User: The target is a DUF1659 domain-containing protein from Bacillaceae: MARKQPYSQRLTMAMENGFTDSGNPLFRRFGFNVKPDADIDALYVVATTFANLCNLELGEITLTENSYLRPSPNS

The starting design is an 89-residue minibinder: MSEEEEAKRYIRLIKRLIKAAHKLIAESESEEDEEEKFDLEMLIKALRMLEKKLKKDPKAGVAIAGKFLEALKASGILEEALEEEEESN

The two are predicted to dock like this:
């Protein structure tokens, strides 16, 4: 039997950053490596407070996770 | 402790975080690090806005700083830089 073991996470945020010549909003993604077991509520606070401080519209908030597949110890 | 004194404490912490982020940017000399540089510059921008808020409105600034900096710390963002600076004393 196998288990998933997260070893890295990256928080990414899309924020409004200018406009096209046609007047459509441009979004740019940026982010940070975070703890592999970081609480998603803390990550959400980071993203939403970040946008509020910068006075930018917040788009998608995404979380990328990488994991090992390892044997289950007792299953 | 007054809110003004608490705000000054957060401002000192914020200045250390900005310094740590600048060090990381200075160590990023390749074009492959351009996205990391942009990420860190965005973090510096947010921290400067928070510092400005703390100076202009200490009560509101302290509330935001407590929430934001605790979430950064819990998420592990710049945590190693903070621990490294504390240990170097």
């Amino acid at each position: 039997m196998a288990r998933k073991q997260p070893y890295s996470q990256r928080l990414t945020m899309a924020m409004e950053n200018g406009f096209t010549d046609s007047g459509n909003p441009l979004f740019r993604r940026f982010g940070f490596n975070v703890k592999p077991d970081a609480d998603i509520d803390a990550l959400y606070v980071v993203a939403t407070t970040f946008a509020n401080l910068c006075n930018l519209e917040l788009g998608e908030i995404t979380l990328t996770e990488n994991s090992y597949l390892r044997p289950s110890p007792n299953s | 402790m007054s809110e003004e004194e608490e705000a000054k404490r957060y401002i000192r912490l914020i200045k250390r975080l900005i310094k740590a982020a600048h060090k990381l940017i200075a160590e990023s000399e390749s074009e492959e690090d351009e996205e990391e540089k942009f990420d860190l510059e965005m973090l510096i921008k947010a921290l400067r806005m928070l510092e400005k808020k703390l100076k202009k409105d200490p009560k509101a600034g302290v509330a935001i700083a407590g929430k934001f900096l605790e979430a950064l710390k819990a998420s592990g963002i710049l945590e190693e830089a903070l621990e490294e600076e504390e240990e170097s004393n």

How does it sit on the target?

Advisor: Binder helix 2 lies across the target's strand residues F30 to F32 and reaches target F50, L53 and C54 on a helix. Binder helix 3 follows that helix past target V45 and V46, ending beside target K35. These structures are computer models, and every binding effect is predicted from them, not measured.

User: What does the change D39S do?

Advisor: Binder D39, in helix 2, forms a salt bridge with target R10, rests against F30 and G31, and hydrogen-bonds to the G31 backbone. Serine is expected to enhance affinity, so this candidate becomes the running best. S39 loses the salt bridge but keeps the hydrogen bond and touches target F30 and F32. A small, neutral side chain may be easier to bury beside these rings.

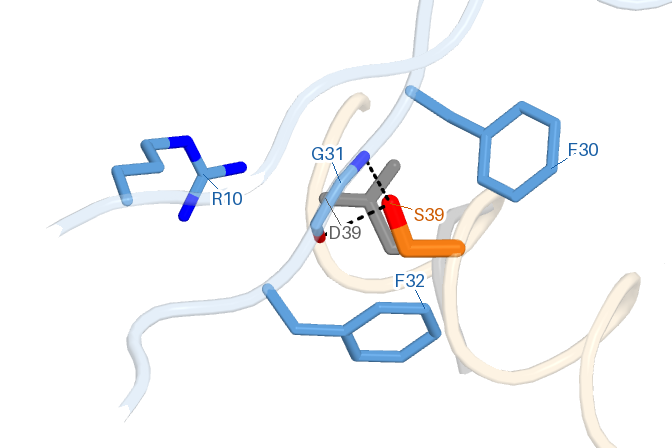
D39S is shown with the old side chain gray, the new one orange, and target R10, F30, G31 and F32 blue. In every panel, a dashed line is a polar contact in that particular model; the text counts only contacts that most of the models share.

User: What about adding E36P, L43K, F68Y and K73Y?

Advisor: Binder L43 contacts target F32 and F50, and binder F68 meets target V46, T49, F50 and L53, while E36 and K73 only graze the target. Predicted binding is weaker. K43 makes no lasting contact, and Y68 retains only target T49 and L53. A charge in the hydrophobic center is a plausible cause, though proline could also disturb helix 2.

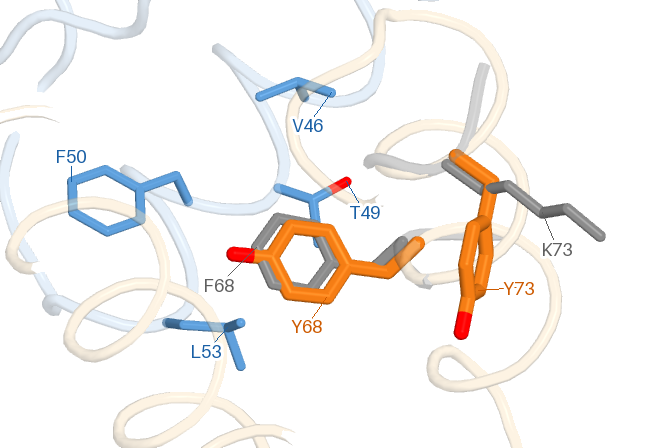
F68Y and K73Y are shown with target V46, T49, F50 and L53.

User: How do M42V, A46Y, A74I and S75M fare?

Advisor: In helix 2, M42 touches target F30 and F50, and A46 touches target F50 and L53. In helix 3, A74 is peripheral and S75 shares a backbone hydrogen bond with target K35. Predicted affinity is much lower. Y46 and M75 reach more of the target, but V42 loses target F50, and binder K45, K67 and F68 also lose contacts. The bulkier residues may wedge the surfaces apart.

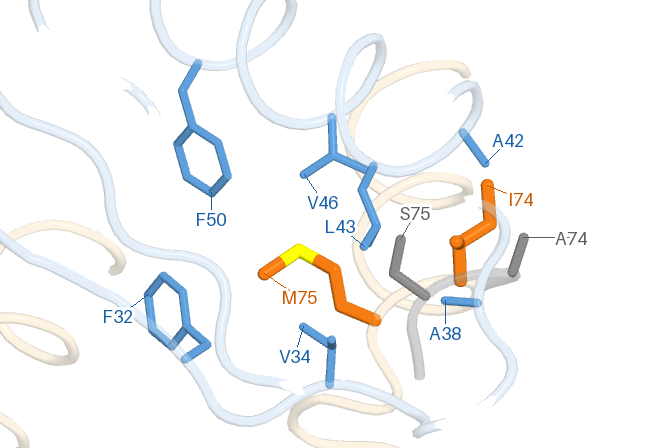
S75M and A74I appear with target residues including F32, V34, A42 and V46.

User: And I64M alone?

Advisor: Binder I64, in helix 3, leans on target L53. Predicted affinity is about the same, so the change is not kept. Methionine touches target T49 instead, apparently an even trade.

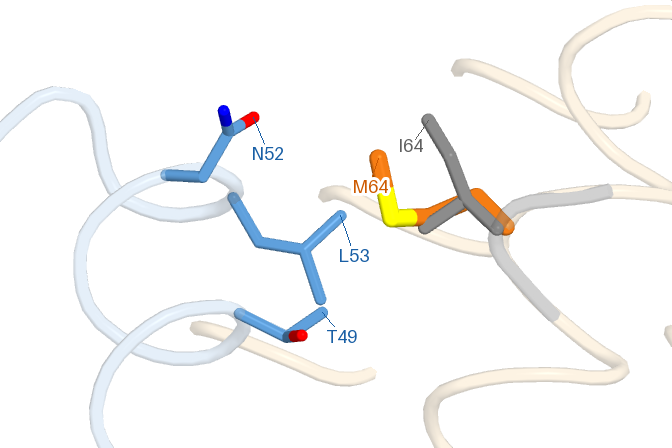
I64M is shown beside target T49, N52 and L53.

User: What if I64M comes with S28L, S75V and E85F?

Advisor: Binder I64 touches target L53 and S75 has its backbone bond to target K35, while S28, in a loop, and E85, in helix 4, have no stable contacts. This set is predicted to strengthen binding and joins D39S in the running best. V75 keeps the bond and nestles among target V34, A38, A42 and L43. M64 spans target T49 and L53, while L28 and F85 stay off the target. Valine filling a small hydrophobic pocket is the likeliest explanation, but no candidate isolates it.

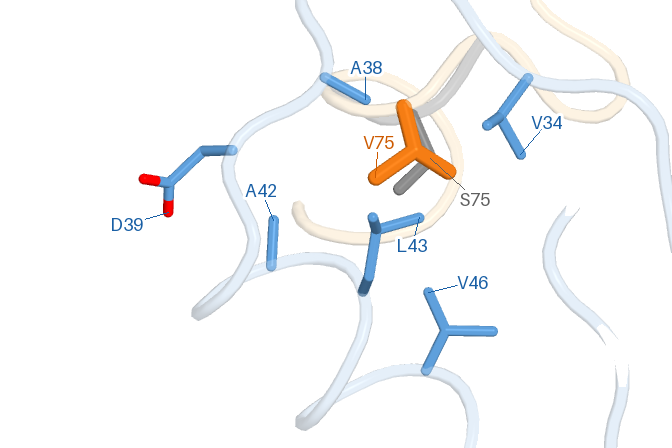
S75V is shown among target V34, A38, D39, A42, L43 and V46.

User: What happens with E34K, L43E, A46V and F68W?

Advisor: Binder E34 skims target R28, while binder L43, A46 and F68 all surround target F50, with L43 also reaching target F32. The combination is predicted to destabilize the complex greatly. V46 and W68 on the binder gain contacts, but E43 almost leaves the target. As with lysine earlier, a charge at position 43 probably suits those rings poorly, although crowding by the larger residues may contribute.

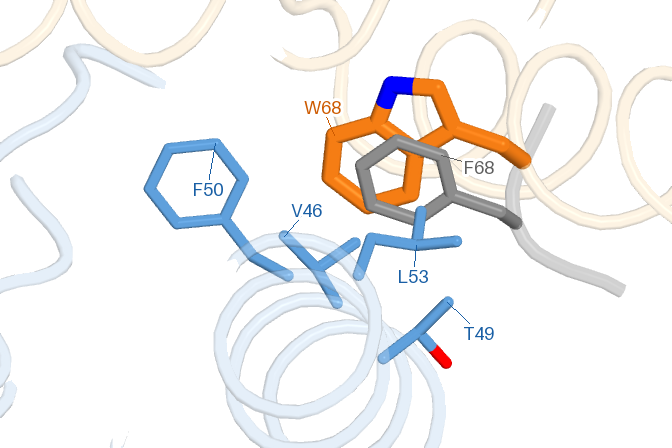
F68W appears against target V46, T49, F50 and L53.

User: What does E36D do?

Advisor: Binder E36, in helix 2, has no lasting target contact. Predicted binding is essentially unchanged, and the running best stands. D36 forms a salt bridge with target R10, but such pairs often gain little when water competes for both charges.

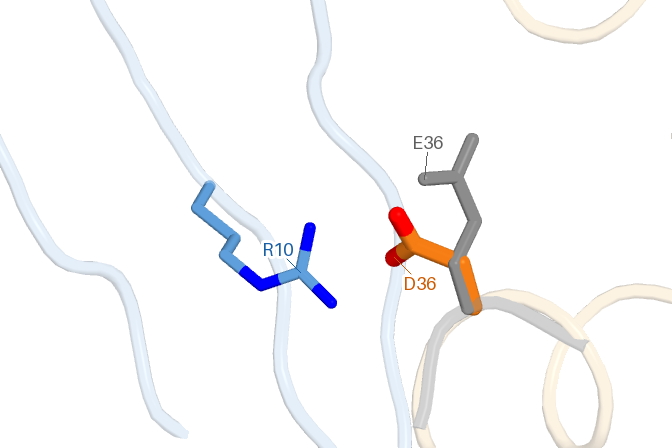
E36D is shown with target R10.

User: How about F38W, M42Q, M49E and E79A?

Advisor: Along helix 2, F38 touches target R28 and F30, M42 touches target F30 and F50, and M49 touches target L53. In helix 4, E79 pairs with target K35. These changes are expected to reduce affinity. W38 exchanges target F30 for N17, A79 loses the salt bridge, and Q42 and E49 keep their positions' neighbors. Polar groups against hydrophobic ones may cost something, as may the lost pairing.

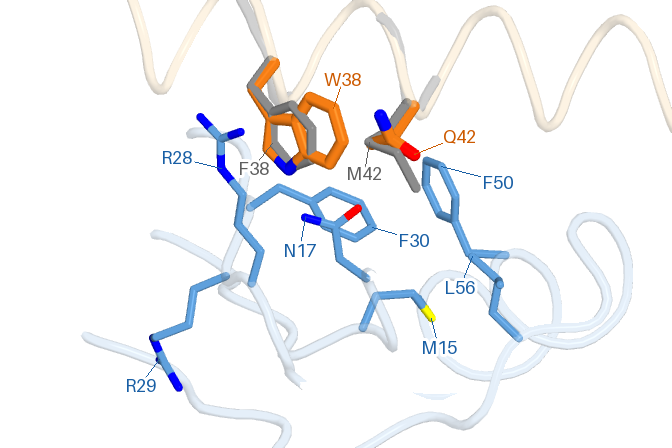
F38W and M42Q are shown with target residues including N17, R28, F30 and F50.

User: And E34A, E35F, A46H and M64I?

Advisor: Binder E34 brushes target R28, E35 forms a salt bridge with target R10, A46 meets target F50, and M64 spans target T49 and L53. Predicted affinity is lower. F35 spreads over the target's strands and H46 hydrogen-bonds to the target F50 backbone, yet I64 hardly makes contact, and binder M42, K45 and F68 each lose a partner. Histidine may crowd its neighbors, as tyrosine at 46 may have done.

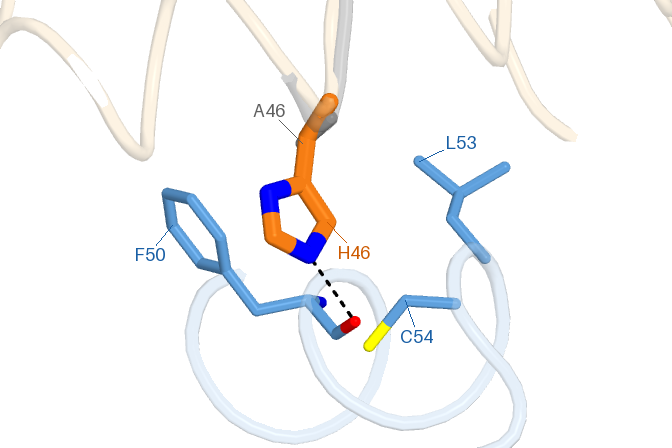
A46H appears beside target F50, L53 and C54.

User: What comes of E35H, K45L, V75P and E79R?

Advisor: Binder E35 and E79 pair with target R10 and K35 respectively, K45 lies against target C54, and V75 occupies its pocket. Predicted binding is much weaker. L45 still touches target C54, but both salt bridges vanish, and P75 loses target A38 and A42. Proline may also distort helix 3, though these effects cannot be separated.

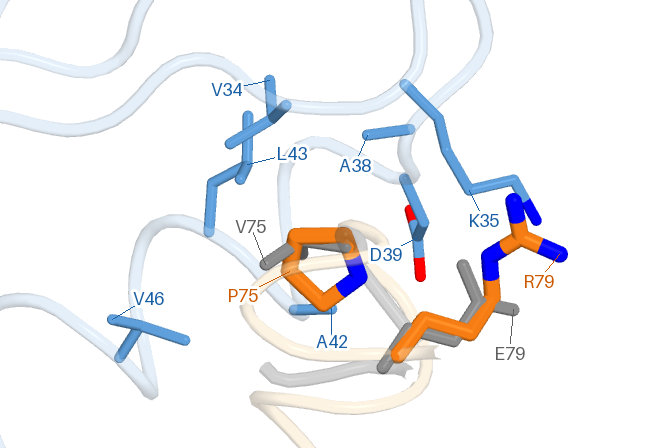
V75P and E79R are shown with target residues including V34, K35, A38 and A42.

User: What about F38E alone?

Advisor: Binder F38 rests on target R28 and F30. Predicted affinity stays about level, so phenylalanine remains. E38 forms a salt bridge with target R28, which may offset the lost aromatic contact.

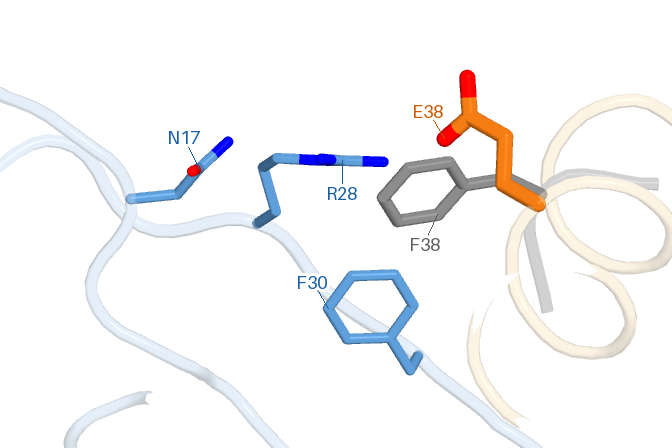
F38E is shown near target N17, R28 and F30.

User: And M49N?

Advisor: Binder M49 lies against target L53. Little difference in binding is predicted, and the change is not carried forward. N49 hydrogen-bonds to that leucine's backbone, perhaps compensating for the hydrophobic contact.

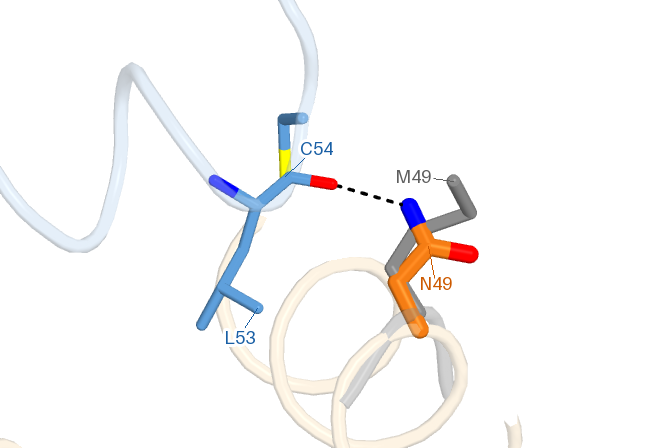
M49N appears with target L53 and C54.

User: What does S39V do?

Advisor: Binder S39 touches target F30 and F32 and hydrogen-bonds to the G31 backbone. Valine is predicted to weaken binding. It contacts the same residues, but its side chain cannot make that bond, and binder M42 and L43 lose target F30 and F32 respectively. Taken with aspartate, this suggests the site favors a small, neutral hydrogen-bonding group.

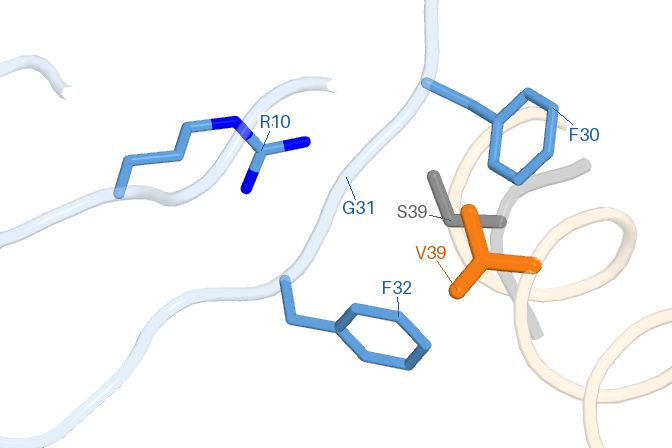
S39V is shown with target R10, F30, G31 and F32.

User: How does A74E fare?

Advisor: Binder A74 only brushes target K35 and A42. Expected affinity is about the same, leaving the running best in place. E74 settles against target A42, probably with its charge still exposed to water.

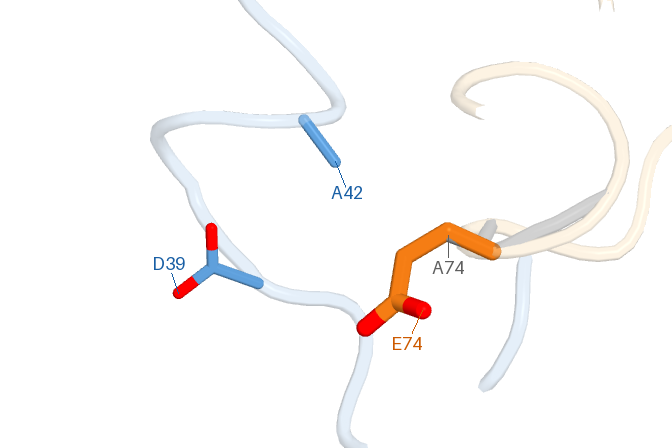
A74E appears beside target D39 and A42.

User: What about E35R, L43I, M49A and L72A?

Advisor: Binder E35 pairs with target R10, and binder L43 touches target F32 and F50. Binder M49 and L72 meet target L53 and V46 respectively. This candidate is predicted to destabilize the complex. I43 and A49 preserve their contacts, but R35 loses the salt bridge and A72 scarcely reaches target V46. Either loss could matter, as could repulsion between the arginines.

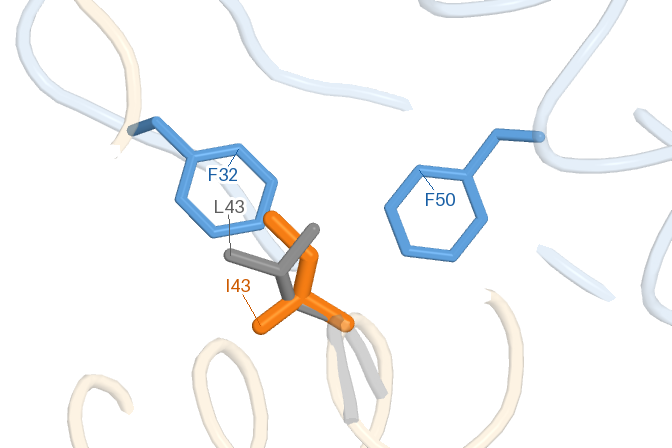
L43I is shown against target F32 and F50.

User: And A20E?

Advisor: Binder A20, in helix 1, makes no sustained target contact. Predicted binding is effectively unchanged, and alanine stays. E20 is also off the interface, which probably explains the result, although target R10 switches partners from binder E35 to E36.

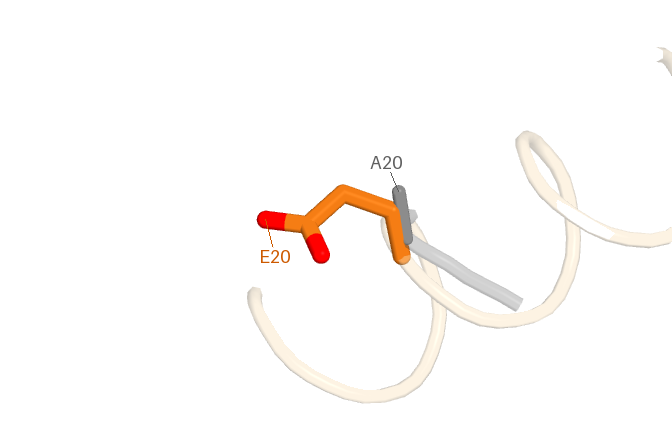
A20E is shown with no target residue near enough to draw.

User: Which design is best overall?

Advisor: The one carrying S28L, D39S, I64M, S75V and E85F has much higher predicted affinity than the start and a confidently modelled interface: MSEEEEAKRYIRLIKRLIKAAHKLIAELESEEDEEEKFSLEMLIKALRMLEKKLKKDPKAGVAMAGKFLEALKAVGILEEALEEFEESN

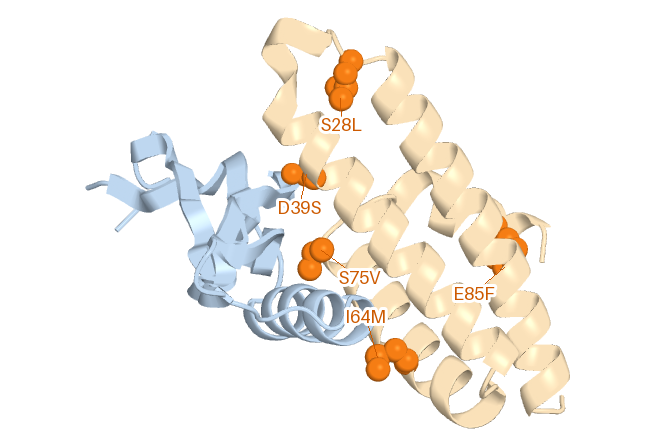
The whole complex is shown with the target pale blue, the binder pale orange, and side chains that differ from the start as orange spheres.

User: What does this target want from a binder?

Advisor: The predictions favor a hydrophobic center, with binder M42, L43, F68 and L72 covering target F30, F32, V46, F50 and L53. Beside it, they favor serine at binder position 39, bonding to the target G31 backbone, and probably a compact valine at 75 and a small residue at 46. Glutamates at 35 and 79 complement target R10 and K35. Binder positions 36, 38, 49, 64 and 74 each tolerate the single change tried.

The predictions argue against valine at 39. Less certainly, since the evidence comes from combined changes, they also argue against charge at 43, bulky rings at 46, methionine or proline at 75, and removing the flanking salt bridges. Extra contacts at one residue seem to offer little when they cost its neighbors theirs.